# Interface mutations in a nanobody against holo-[acyl-carrier-protein] synthase

The target was bacterial holo-[acyl-carrier-protein] synthase, which attaches phosphopantetheine to acyl carrier protein. The site spanned several helices and neighbouring loops and strands.

Target sequence: MYIVGHSLKIVETRRIAKLMERLGARFETQRFTPTELNVIESNVKRIQYLTGRFATKEAILTVLGQGWSQGISWLDIEVQRMPTGEPSVVLYGNCQKIATKLGIRKWLISISHVSSCAAACAIALGTGSEPVTPKTSVS

Starting nanobody (VHH) sequence: EVQLVESGGGLVQPGRSLTLSCAASGFTSTFDWMGWYRQAPGKQRELVAAITSGGTYYADSVKGRFTISRDNAKNSIYLQMNSLRPEDTALYYCAAYTATKGGRAYWGQGTQVTVSS

Predicted structure:
Amino acid sequence: MYIVGHSLKIVETRRIAKLMERLGARFETQRFTPTELNVIESNVKRIQYLTGRFATKEAILTVLGQGWSQGISWLDIEVQRMPTGEPSVVLYGNCQKIATKLGIRKWLISISHVSSCAAACAIALGTGSEPVTPKTSVS
Amino acid sequence: EVQLVESGGGLVQPGRSLTLSCAASGFTSTFDWMGWYRQAPGKQRELVAAITSGGTYYADSVKGRFTISRDNAKNSIYLQMNSLRPEDTALYYCAAYTATKGGRAYWGQGTQVTVSS
């Protein structure tokens, strides 16, 4: 196994709180799946939790070398929790296709937060050969 | 108590169609999110289709073949599955989410879809 890429993202909880206030349920349902939204916490802790999921999706997109405007939905990335408690991720759609092209076989996710921000680390692992460097055509 | 009950699963041949239904009871308003997950043996659960106030979502693997719809009067959703393939074989779960009361998701028990000759 080798590291295909890694990223660390920090997101302020205040940014997420403002988006939730302005957009309400629309923000939540456009950015998160029911698995990610199923949290029984106070509003403060709920915002911290969702900020961590938001940061995770940003970190994954960075590893994929993509932006949200490139035909990728927020719902194409689902952060899940393993039975042992650690975070994991499932990719769908174009995110899954891009990850496959990059040779990514596994993701390692870490999430931490304080009252003011959340941080997420994503490490993409592959097996086999490193990605082929694009050939430069002489033209 | 909110309950989601799926129906319409079964054994079908490739290329055939099925319609899954999910009826919600015990909830007095509409959900902000309703949709379908599926899980094949040995695989992680996969989001298949969803309907929200902001529009619909489909996984690439089902886009053009599956159609999700909602009947708010019956508090129900449907998944029309056309051109079924063996890789669509899975246990299909209904899920719903409401932002009220601090956010709560609900899951059905699932209905089996098996596509084979």

All structures and effects reported here came from computational prediction rather than measurement. Residues were numbered sequentially along each chain, without an antibody scheme. Each variant was made from and compared with the baseline, the best design up to that point.

## CDR2 and the base of CDR3

The variant combining Y57S in CDR2 with Y97R in CDR3 ranked lower. Binder Y57 had rested against target L75 and hydrogen-bonded to D76, while binder Y97 had hydrogen-bonded to target E28 and R46 and lain against T29 and L37. The variant could not be placed reliably, and neither mutation could be blamed individually.

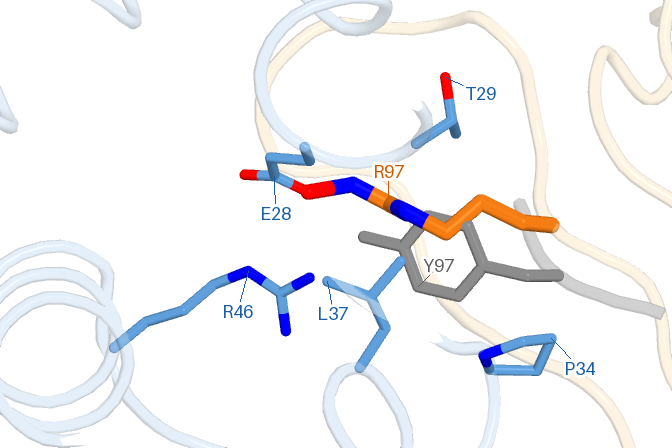
Y97R near target E28, T29, L37 and R46, with the old side chain gray, the new one orange and target residues blue. Each close-up shows one of several predicted models, with close polar atoms joined by dashes; the discussion ignores those that don't recur across predictions.

T98E in CDR3 improved predicted binding and entered the baseline. Neither side chain touched the target steadily. Elsewhere, binder R45 gained a salt bridge to target E78 and binder Y57 reached target S73, while framework hydrogen bonds to target T35, Q80 and Y92 disappeared. This exchange did not clearly explain the gain.

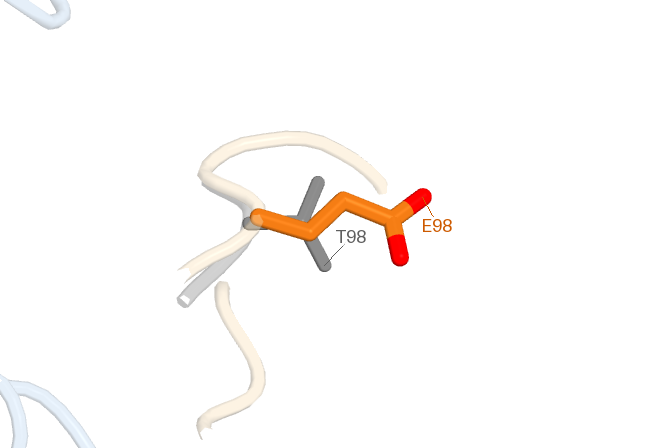
T98E, with no target residue close enough to be drawn.

## CDR1 and neighbouring loops against the helices

D32G in CDR1 greatly reduced predicted binding. The aspartate had sat against helical target A25, and with glycine the complex was poorly defined. Removing the side chain may have cost that contact and loosened the loop.

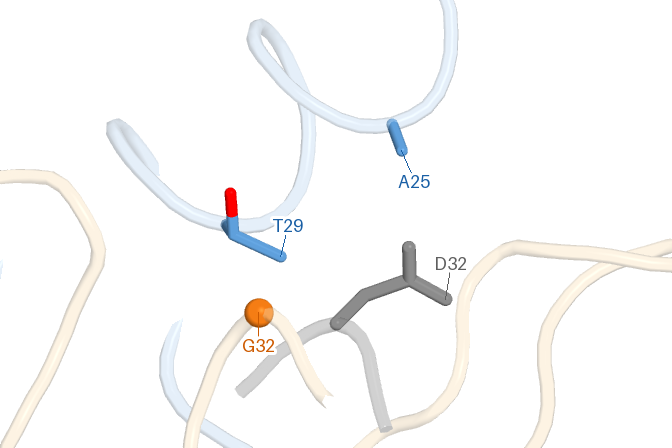
D32G near target A25 and T29.

The CDR2 pair S53D and Y57N ranked far lower. Binder S53 had only grazed target A25, R26 and T29, whereas binder Y57 had engaged target S73, L75 and D76. No dependable arrangement emerged. Loss of the tyrosine ring was a plausible cause, though it was not isolated.

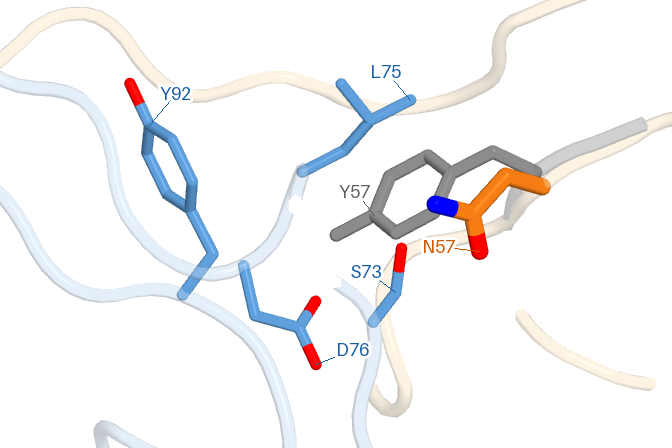
Y57N, laid onto the earlier design's pose, near target S73, L75, D76 and Y92.

Combining S53I with Y97L sharply reduced predicted binding and left the nanobody's placement uncertain. Leucine could not reproduce the tyrosine's hydrogen bonds to target E28 and R46, although the bulkier isoleucine at the interface edge might also have contributed.

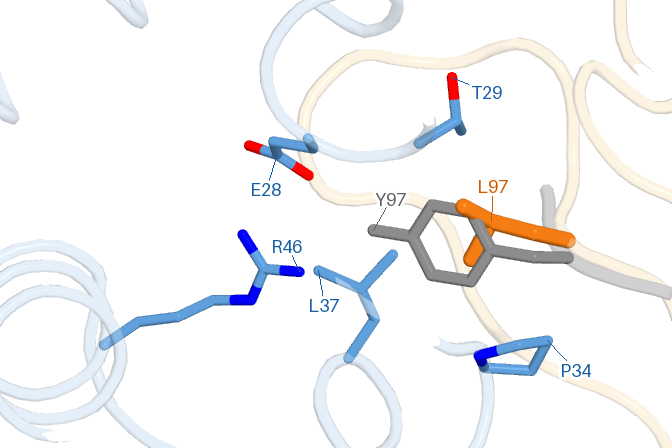
Y97L near target E28, P34, L37 and R46.

W33M in CDR1 ranked far higher and was carried forward. Methionine kept the tryptophan's contacts with target T29 and P34 and also reached L75. Framework Y37 gained packing against target P34 and hydrogen bonds to T35, while binder R45 lost its salt bridge and binder Y97 left target P34. A flexible, nonpolar chain probably fitted this largely hydrophobic patch better than the rigid indole.

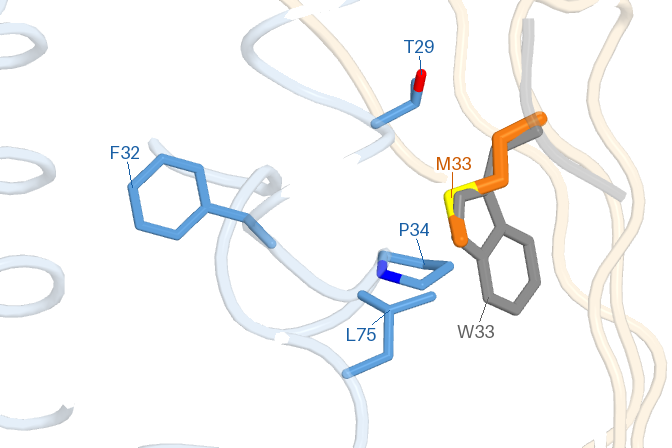
W33M near target T29, F32, P34 and L75.

Predicted binding was reduced by D32S. Serine only brushed target A25 and T29, where aspartate had packed against A25. Together with the glycine result, this suggested that the length or charge of aspartate mattered.

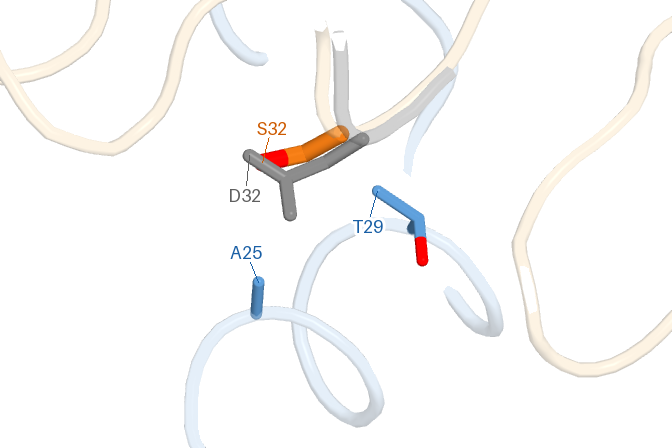
D32S near target A25 and T29.

M33H, paired with R104S in CDR3, ranked far lower and gave no reliable complex. Binder R104 had scarcely met target N38, so the likelier cause was a polar ring replacing methionine against target T29, P34 and L75, although the mutations were not separated.

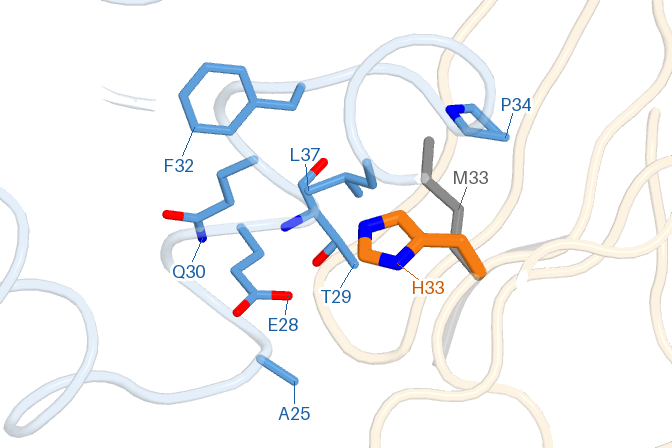
M33H, laid onto the earlier design's pose, near target T29, F32 and P34.

## CDR3 and the CDR2 flank

A105F in CDR3 strongly reduced predicted binding. Alanine had lain against target N38 and hydrogen-bonded to it through its own backbone. The variant had no well-defined placement, perhaps because a phenyl ring was too large for so close an approach.

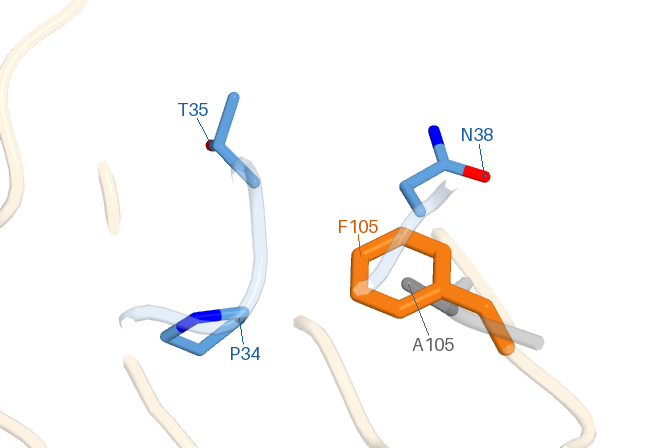
A105F near target P34, T35 and N38.

The CDR3 variant carrying A99I and G102Q ranked far lower. Binder A99 had touched target A25, and the backbone of binder G102 had hydrogen-bonded to target R46. The new contacts could not be assigned with confidence. Crowding by isoleucine or loss of glycine's backbone freedom could each have been responsible.

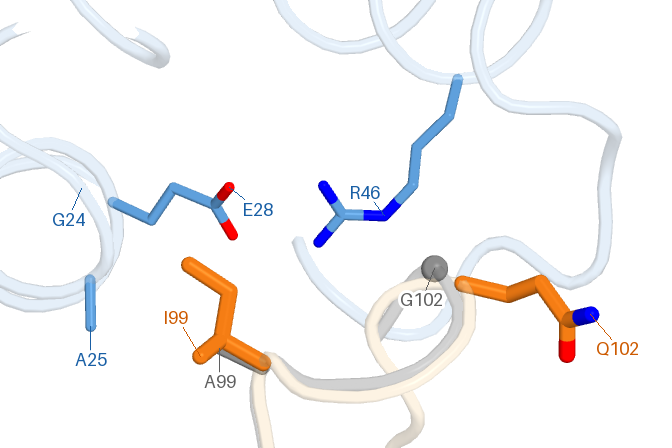
A99I and G102Q near target G24, A25, E28 and R46.

Y97Q alone greatly reduced predicted binding, leaving the interface unresolved. Glutamine retained hydrogen-bonding groups but presumably lacked the reach and flat surface with which tyrosine linked target E28 and R46 while covering T29 and L37.

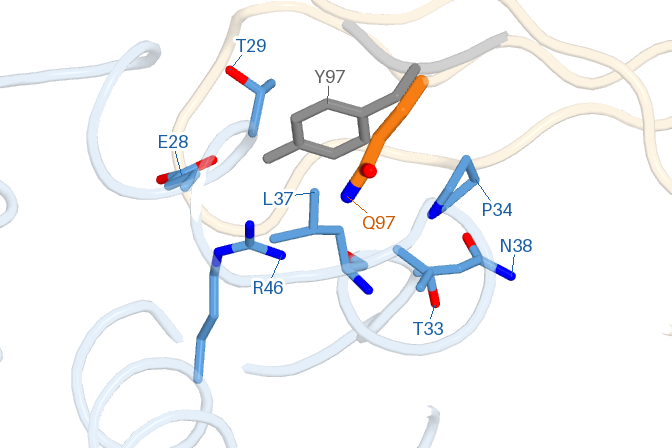
Y97Q, laid onto the earlier design's pose, near target E28, T29, L37 and R46.

A99R ranked lower. Arginine kept alanine's contact with target A25 and added packing against G24 and E28, a salt bridge to E28 and a hydrogen bond to the M20 backbone. These additions did not explain the decline, though accommodating a long side chain beside the helix may have carried a cost.

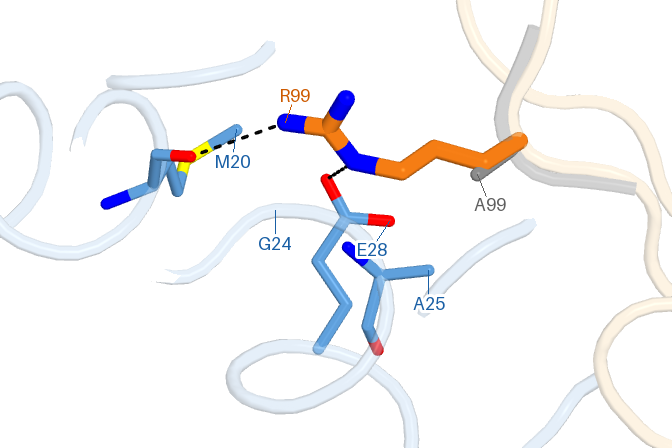
A99R near target M20, G24, A25 and E28.

With Y57L in CDR2, predicted binding was much reduced and no trustworthy orientation was found. Tyrosine had covered target S73 and L75 while hydrogen-bonding to D76. Leucine offered neither ring nor hydroxyl, suggesting that hydrophobicity alone was insufficient.

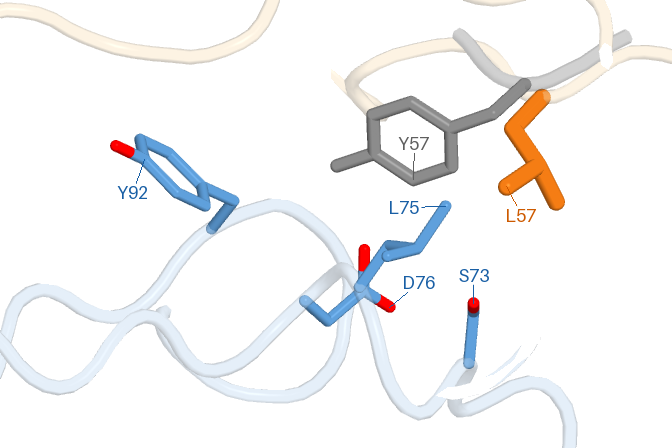
Y57L near target S73, L75, D76 and Y92.

G103D in CDR3 ranked far lower. Glycine had made only glancing contact with target R46, and despite the complementary charge, aspartate yielded no convincing complex. The loop may have needed a conformation accessible mainly to glycine.

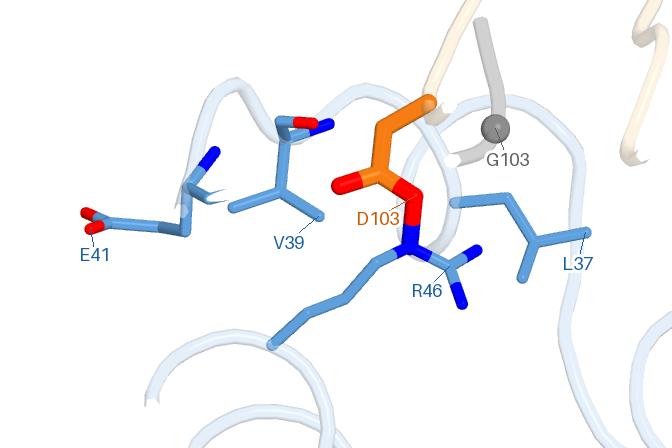
G103D near target L37, V39, E41 and R46.

## The surface around target P34 and L75

M33T together with Y57H markedly reduced predicted binding, and the resulting geometry was uncertain. Both original residues had touched target L75, and both replacements were smaller and more polar. Poorer coverage of that leucine was a possible explanation, with each mutation's share unknown.

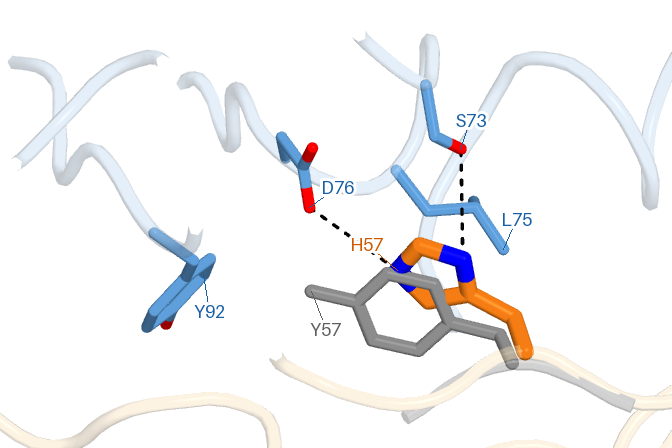
Y57H near target S73, L75, D76 and Y92.

The variant with Y58V in CDR2 and A105T in CDR3 ranked higher and became the baseline. Binder position 58 made no lasting target contact before or after. Threonine preserved alanine's interactions with target N38, and added packing against P34 and a hydrogen bond to its backbone. A small hydroxyl-bearing side chain appeared to suit this spot, but a contribution from Y58V could not be excluded.

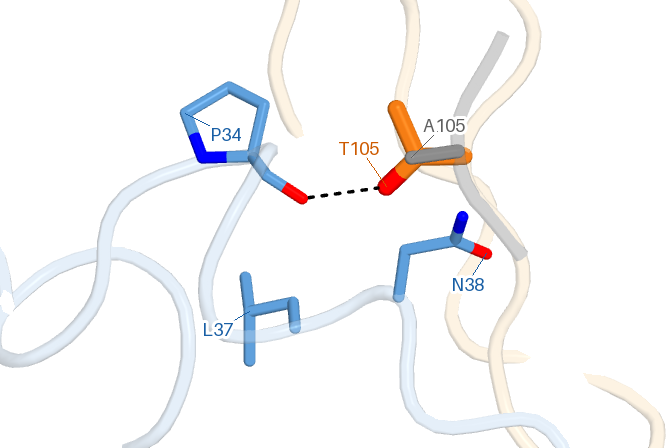
A105T near target P34, L37 and N38.

M33Q combined with the reversion T105A ranked far lower and could not be positioned with confidence. Alanine removed the hydroxyl available to the target P34 backbone, while glutamine put a polar amide where methionine had met target P34 and L75. Either change could have contributed.

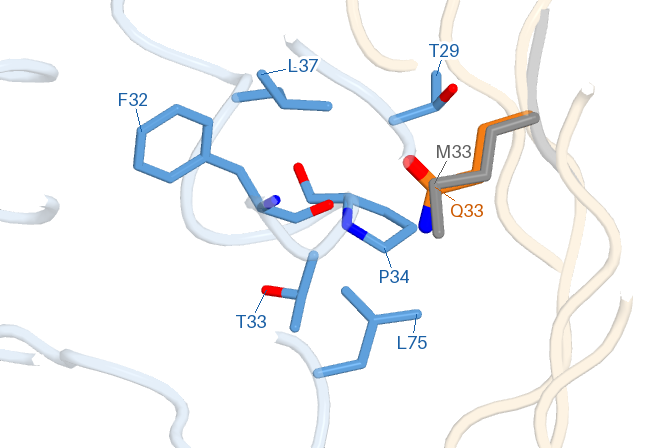
M33Q, laid onto the earlier design's pose, near target T29, P34 and L75.

## The base of CDR3

The reversion E98T left predicted binding essentially unchanged, and the baseline kept E98. Neither residue contacted the target consistently, so the earlier advantage of glutamate may have depended on the surrounding sequence.

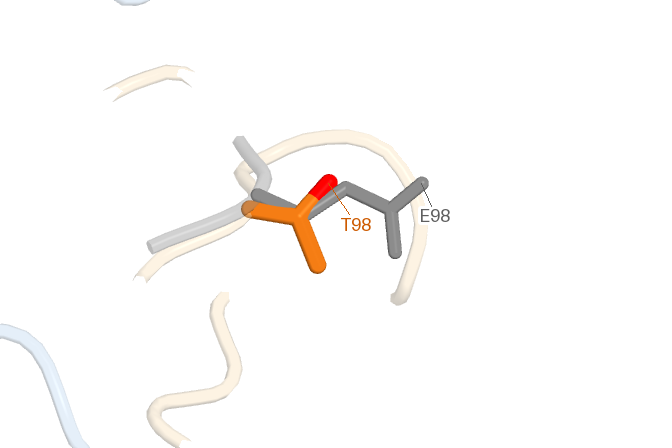
E98T, with no target residue close enough to be drawn.

## The whole interface

The best design carried W33M, Y58V, T98E and A105T. It ranked far higher than the start, and its interface was predicted with moderate confidence.

Final sequence: EVQLVESGGGLVQPGRSLTLSCAASGFTSTFDMMGWYRQAPGKQRELVAAITSGGTYVADSVKGRFTISRDNAKNSIYLQMNSLRPEDTALYYCAAYEATKGGRTYWGQGTQVTVSS

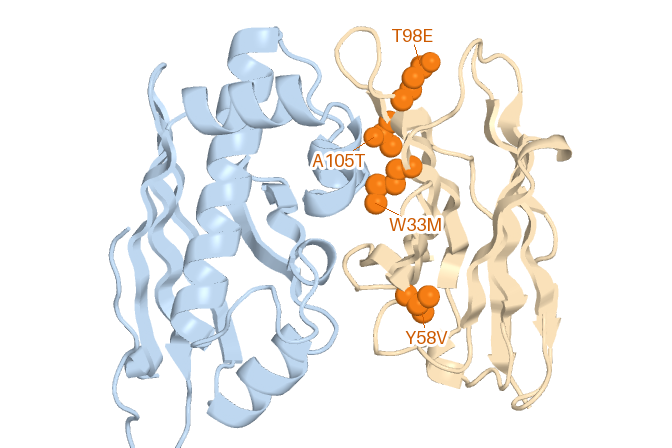
The final complex, with the target pale blue, the binder pale orange and side chains differing from the start as orange spheres.

The predictions favored tyrosines at binder positions 57 and 97, where a ring could cover target L75 or L37 and a hydroxyl could reach charged neighbours (D76, or E28 and R46). They also favored flexible, nonpolar methionine at binder position 33 against target T29, P34 and L75, and a small residue at binder position 105, threonine in the best design, beside target P34 and N38. Binder D32 and A99 were preferred near target A25, as were the CDR3 glycines near target R46.

Framework residues, which were not varied, completed the modelled interface: binder Y37 met target P34, T35 and E78, binder Q44 to L47 lay along target Q80, V90 and Y92, and binder D60 formed a salt bridge with target K97.

The predictions disfavored replacing either interface tyrosine, shortening binder D32, or adding bulky side chains at binder positions 99 and 105. Variants that replaced binder G102 or G103, or put polar residues at position 33, also ranked lower, although among these only G103D was tested alone.